Interviewer: The target is the lactose-specific IIa component of the PTS system from Lactobacillales, with this sequence: MSDTKKADTQRLMQLIVKSSKVTSLAMQSMKSALAGDLSSARELLDEAKAKGVEAHNIQTEMIQLEIKGEASSPTLLAVHAQDHFMNSHLLLEMVGIVVEQQKQMKALQERVIKLEQVGETHE

The starting design is a 93-residue minibinder: NDNDDIIELIEKILSIIDQINQIIDDSDDDDDDDDEDEEIILELLDELFDLFDELLDEFKDSGDDDDIDELIAIALIAFADFQDKVVYYFLNN

Where do they meet?

Designer: The binder's second and third helices lie along a helical target surface running from K6 to K31, and also reach target L77 and H84. The site mixes nonpolar side chains, such as M13, I16, V17 and M27, with serines, glutamines and lysines. All structures and outcomes here are computed, and none is measured. Each candidate makes substitutions in the parent sequence, the best binder so far, and is compared with it.

Interviewer: Start with F49Q+I72M. Binder F49 rests against target S20, K21 and S24, and I72 against target M13.

Designer: The pair is predicted to impair binding. The model cannot place this candidate reliably, so there are no new contacts to explain the result, and either substitution could be responsible.

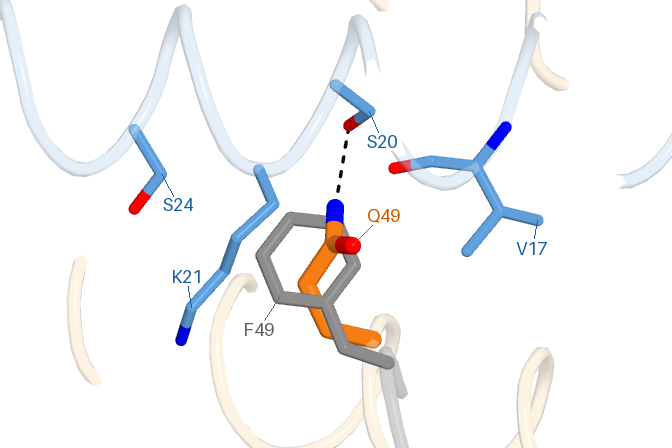
F49Q beside target V17, S20, K21 and S24, with the old side chain gray, the new one orange and target residues blue. Each close-up shows one of several predicted models, with close polar atoms joined by dashes; the discussion ignores those that don't recur across predictions.

Interviewer: What about L42F+F49R? Binder L42 touches target Q28, and F49 has the same neighbors as before.

Designer: This is a better predicted binder and becomes the parent sequence. F42 spreads across target S24, M27 and Q28. R49 lies along target V17, S20 and K21 and hydrogen bonds to S20 and S24. Broader coverage and new hydrogen bonds plausibly outweigh the nearby positive charge of K21, though neither substitution is isolated.

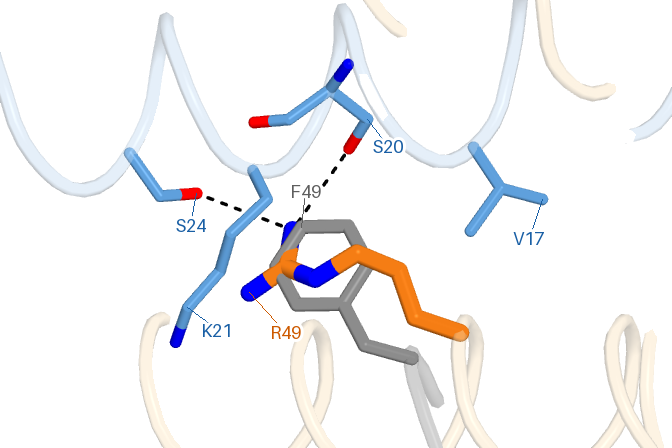
F49R with target V17, S20, K21 and S24.

Interviewer: And A80L? The binder's alanine touches target H84 and makes a backbone hydrogen bond with it.

Designer: A80L is predicted to improve binding and is carried forward. The leucine reaches target I16, H80 and A81 as well as H84. It probably fills space that alanine leaves empty, burying more nonpolar surface.

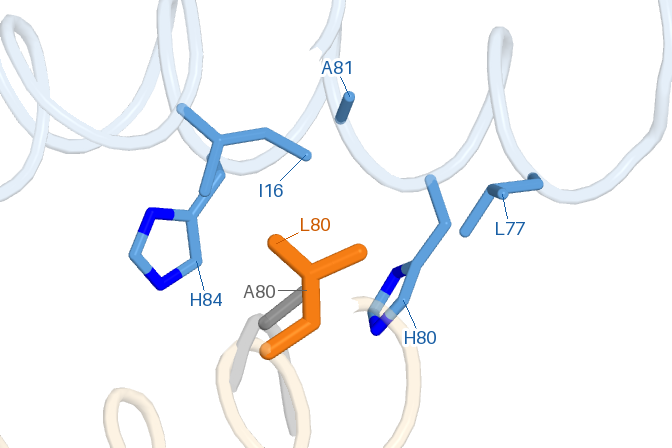
A80L among target I16, L77, H80, A81 and H84.

Interviewer: Take R49F+S62T+F90L+L91M. Binder R49 hydrogen bonds to target S20 and S24, and S62 to target K6. F90 covers target M27 and K31, while L91 grazes target M30.

Designer: The result is a poorer predicted binder. L90 and M91 both touch target M27, but T62 keeps only the backbone bond to K6. F49 cannot make arginine's hydrogen bonds, and binder D46 loses its salt bridge to target K21. Those polar losses may contribute.

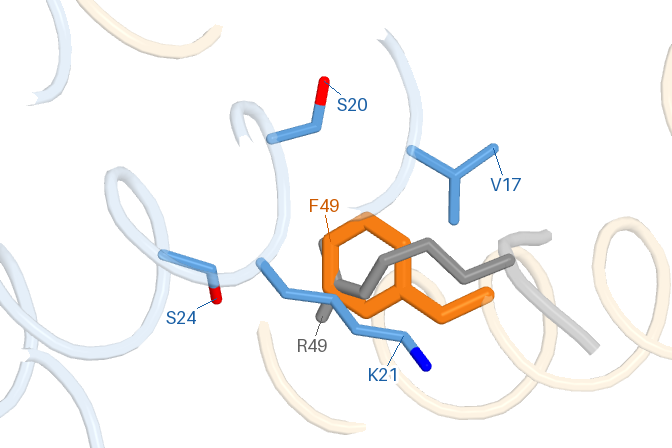
R49F next to target V17, S20, K21 and S24.

Interviewer: How does F42Y+S62T fare? Binder F42 spans target S24, M27 and Q28, and S62 bonds to target K6.

Designer: It is predicted to impair binding severely. Y42 loses target M27, and T62 again keeps only its backbone bond. A hydroxyl may be unwelcome beside the methionine, or branched threonine may strain the binder's loop. Both candidates with S62T do worse, so tyrosine alone cannot be blamed.

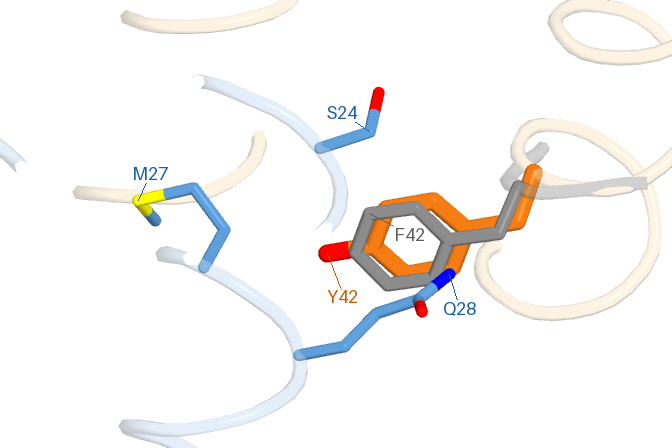
F42Y against target S24, M27 and Q28.

Interviewer: Consider E38M+L56Y+G63P. Binder E38 forms a salt bridge with target K31, L56 touches target Q10, M13 and Q14, and G63 brushes target K6.

Designer: Together they are predicted to improve binding, and all join the parent sequence. M38 gives up the salt bridge, Y56 lies against target Q10 and Q14, and P63 remains peripheral. Binder D81 gains a hydrogen bond to target H80. Tyrosine may suit the glutamines, and proline may stiffen the loop, but the contacts give no clear explanation.

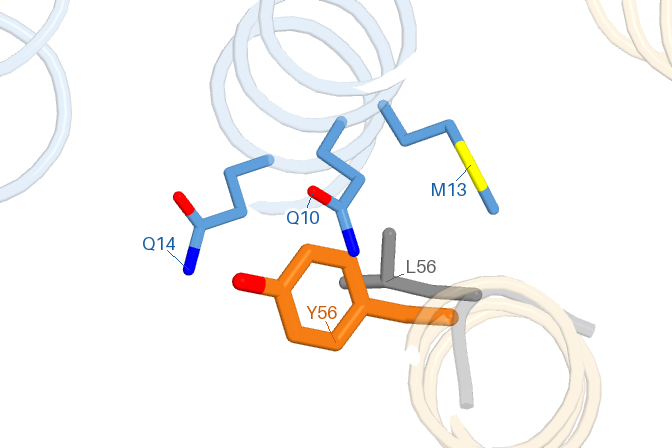
L56Y near target Q10, M13 and Q14.

Interviewer: What does F90V do? That binder ring now covers target M27, M30 and K31.

Designer: Predicted binding is essentially unchanged, so the parent sequence stays. V90 retains M27, and binder L91 picks up target M30, perhaps compensating for the smaller side chain.

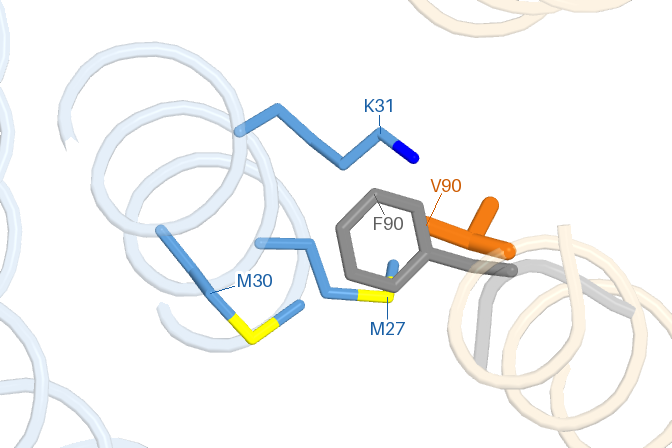
F90V with target M27, M30 and K31.

Interviewer: And A73V, where the binder's alanine just reaches target L77?

Designer: It makes no real difference to predicted binding and is not kept. Valine sits more firmly against L77, but that small nonpolar contact apparently adds little.

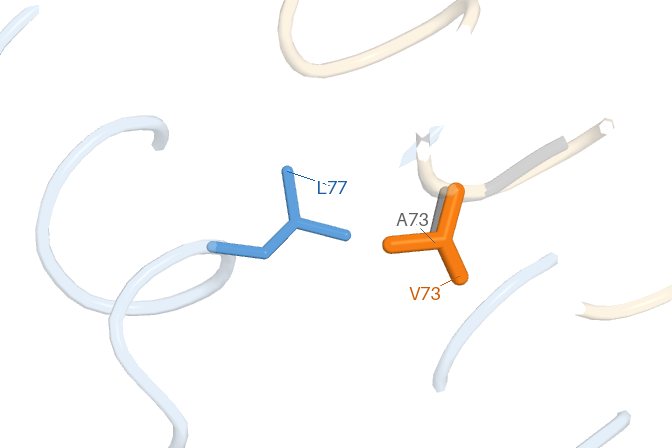
A73V beside target L77.

Interviewer: What of S62A+V87R? Binder S62 bonds to target K6, and V87 rests on target M27.

Designer: This candidate is about level with the parent sequence in predicted binding and is set aside. A62 keeps the backbone bond, suggesting that serine's hydroxyl is dispensable. Its loss is therefore unlikely to explain the S62T results. R87 only skims target M27, H84 and N87.

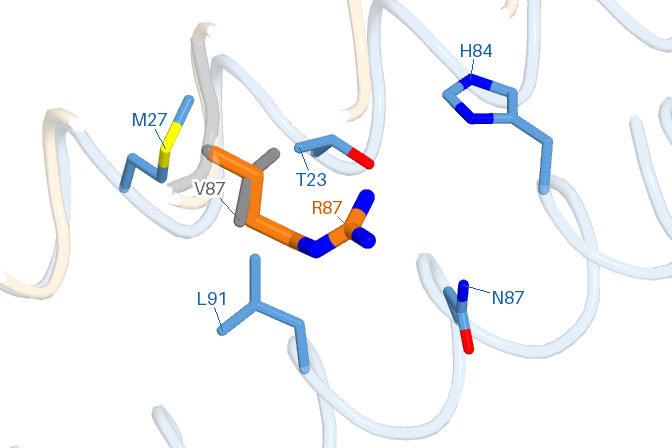
V87R near target T23, M27, H84, N87 and L91.

Interviewer: Take I72V+F90V. Binder I72 lightly touches target T9 and M13, and F90 covers target M27, M30 and K31.

Designer: The pair leaves predicted binding much the same, and neither is adopted. V72 remains marginal, while V90 holds M27 and makes a backbone hydrogen bond with K31. Both positions seem to tolerate a smaller nonpolar residue.

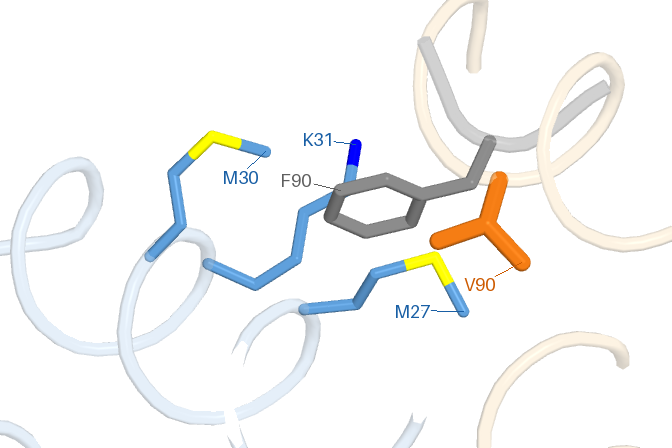
F90V alongside target M27, M30 and K31.

Interviewer: How about D46Y+Y56M+F79H+F90I? Binder D46 pairs with target K21, Y56 meets target Q10 and Q14, F79 lies on target I16 and S20, and F90 on target M27, M30 and K31.

Designer: That is a far poorer predicted binder, with no dependable placement on the target. Putting polar histidine against I16 is one possible cause, but the effects of these substitutions cannot be separated.

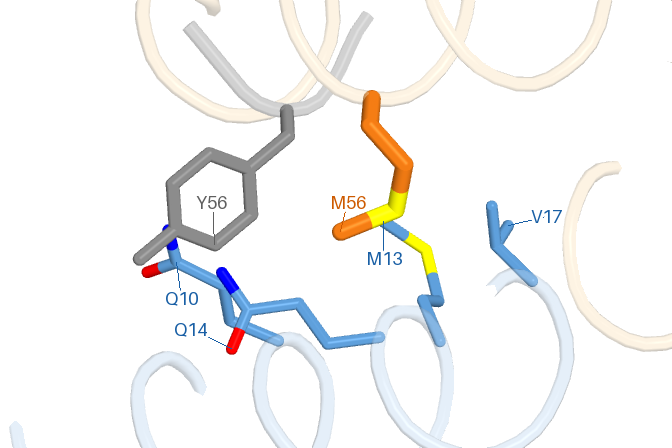
Y56M with target Q10, M13, Q14 and V17.

Interviewer: And D46G+F59H? Binder D46 has its salt bridge to target K21. F59 touches target K6, T9 and Q10, with a backbone bond to K6.

Designer: Predicted binding holds steady, and the parent sequence stands. G46 loses the salt bridge, while H59 preserves the ring's contacts and adds a hydrogen bond to Q10. Either the salt bridge matters little or the new contacts offset its loss.

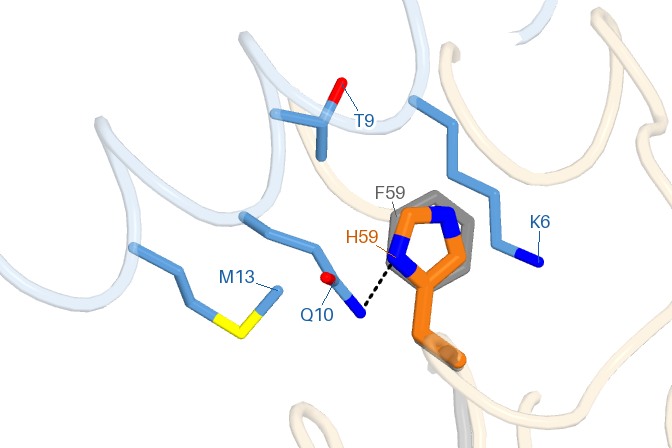
F59H among target K6, T9, Q10 and M13.

Interviewer: Consider L45E+F52L+A75V+F82A. Binder L45 grazes target S24, F52 sits on target V17, and A75 and F82 have no consistent target contact.

Designer: This set is predicted to improve binding and gives the new parent sequence. L52 keeps V17, E45 remains at the margin, and V75 and A82 make no lasting contact. Binder Y56 gains target M13 and binder Q83 bonds to target H84, although R49 loses its bond to target S24 and D81 its bond to target H80. The binder's helices may settle differently, but no single substitution can take the credit.

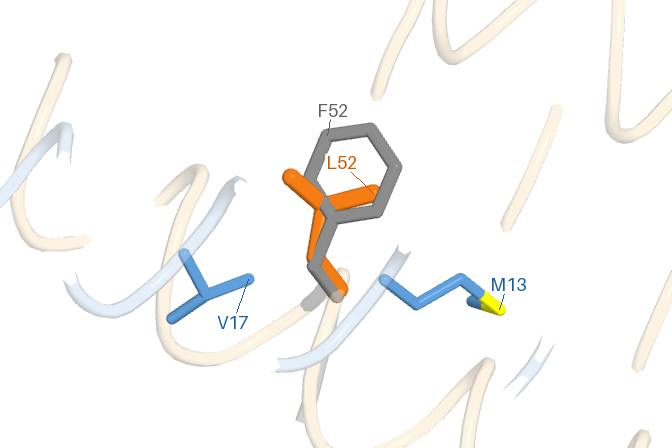
F52L next to target M13 and V17.

Interviewer: What happens with M38E+L55H+Y56F+F79N? Binder M38 brushes target K31, L55 touches target M13, Y56 covers target Q10, M13 and Q14, and F79 meets target I16 and S20.

Designer: They are predicted to impair binding sharply, and the modelled arrangement is too uncertain to read. H55 and N79 put polar groups where nonpolar ones meet M13 and I16, which could be costly. Both candidates that make position 79 polar fare badly, though each carries other substitutions.

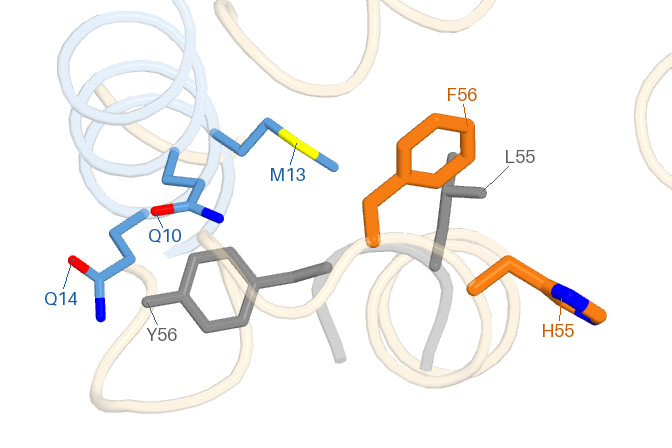
Y56F and L55H with target Q10, M13 and Q14, the candidate laid onto the parent sequence's pose.

Interviewer: And E45K+F59L? Binder E45 skims target S24 and M27, and F59 lies across target K6, T9 and Q10.

Designer: A poorer predicted binder results. L59 keeps its backbone bond to K6 but trades the ring's contacts for target M13, and K45 only grazes target S20 and S24. Since histidine preserves those contacts, a flat ring may matter at 59. Extra positive charge near a lysine-bearing surface could also hurt.

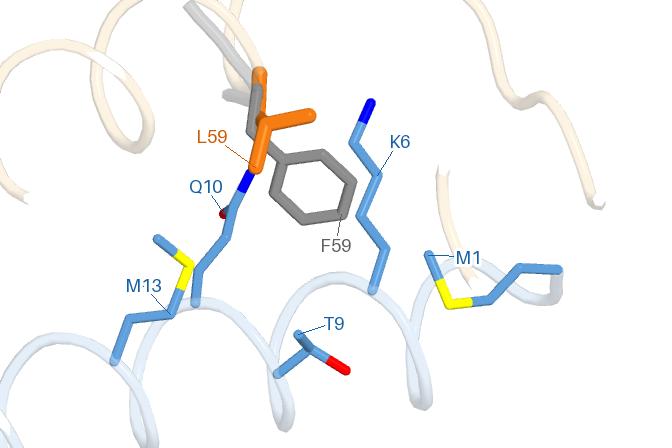
F59L with target M1, K6, T9, Q10 and M13.

Interviewer: What about E45P+F90P? Binder E45 is at the edge by target S24 and M27, and F90 covers target M27, M30 and K31.

Designer: These are predicted to impair binding greatly. Neither proline holds a target contact, and binder F42 loses target M27 and Q28. Proline lacks the backbone hydrogen that a helix needs for bonding, so both helices are probably disturbed, whereas P63 sits in a loop.

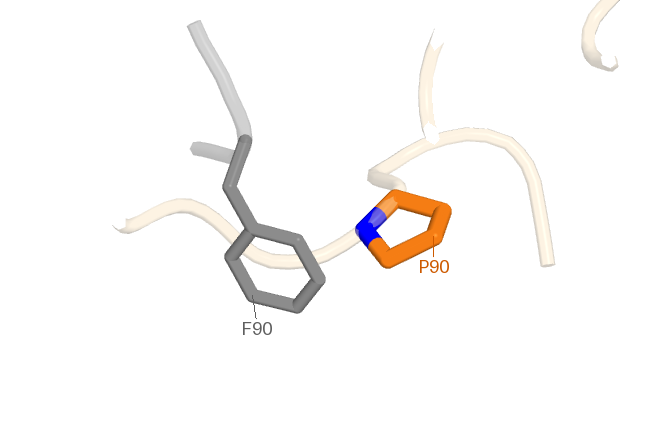
F90P with the old binder laid onto the new pose, and no target residue close enough to draw.

Interviewer: Take E39K+F59W+F90V. Binder E39 forms a salt bridge with target K31, F59 touches target K6, T9 and Q10, and F90 spans target M27, M30 and K31.

Designer: Predicted binding hardly moves, so none is retained. K39 loses the salt bridge, V90 holds M27 and K31, and W59 keeps the ring's contacts while adding target M13. That fits a preference for a ring at 59, although gains and losses may cancel.

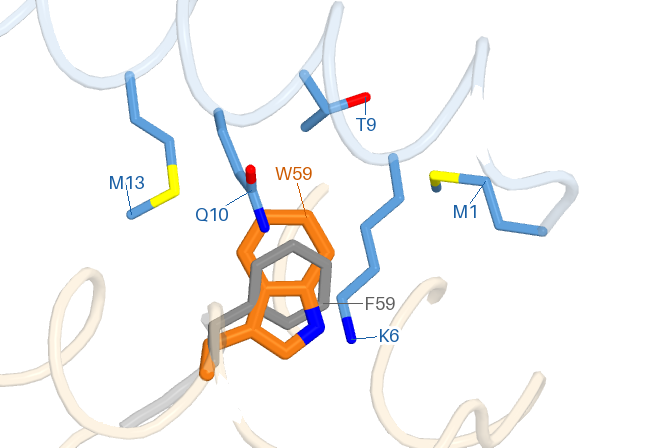
F59W among target M1, K6, T9, Q10 and M13.

Interviewer: And E45A+D57E+S62A+Q83M? Binder E45 skims target S24 and M27, D57 has no stable contact, S62 has a backbone bond to target K6, and Q83 hydrogen bonds to target S20 and H84.

Designer: There is no appreciable change in predicted binding, and the parent sequence remains. A45 and E57 hold no contact, and A62 keeps the backbone bond. M83 gives up glutamine's hydrogen bonds, while binder R49 regains one to target S24, possibly compensating.

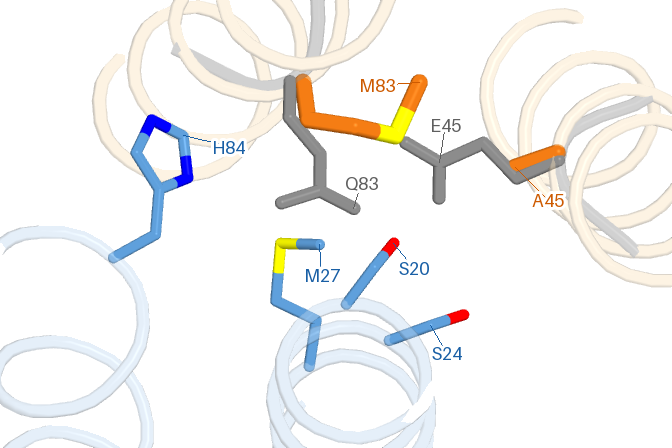
Q83M and E45A near target S20, S24, M27 and H84.

Interviewer: Which design is best overall?

Designer: The one carrying E38M+L42F+L45E+F49R+F52L+L56Y+G63P+A75V+A80L+F82A. It is a far better predicted binder than the start, with a confidently modelled interface: NDNDDIIELIEKILSIIDQINQIIDDSDDDDDDDDEDMEIIFELEDELRDLLDELYDEFKDSPDDDDIDELIAIVLIAFLDAQDKVVYYFLNN

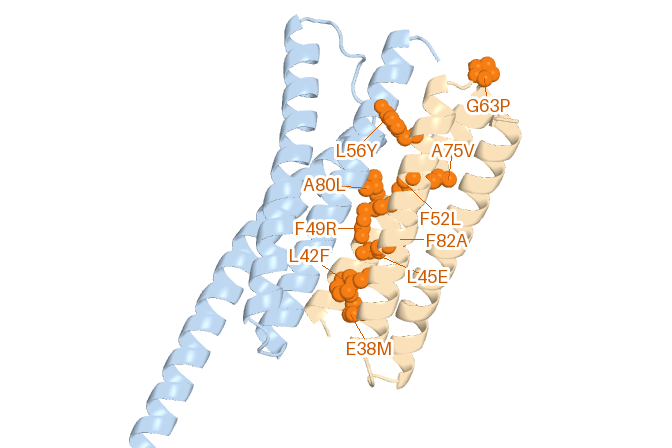
The final complex, with the target pale blue, the binder pale orange and side chains that differ from the start as orange spheres.

Interviewer: What does this target want from a binder?

Designer: The predictions favor a nonpolar center, with binder L52, L55, L76 and F79 covering target M13, I16 and V17. Leucine at binder position 80, filling the space by target I16, H80, A81 and H84, is the only gain traced to a single substitution.

Around that center, they favor binder F42 over target M27 and Q28, R49 hydrogen bonding to target S20, Y56 against target Q10 and Q14, and a ring at 59 by target K6, T9 and Q10. Binder position 90 accepts phenylalanine or valine against target M27. Individual salt bridges and binder Q83's hydrogen bonds appear negotiable.

The predictions argue against helical prolines at binder positions 45 and 90, polar residues at 55 and 79, and the pairing F42Y+S62T, though each warning rests on substitutions made in combination.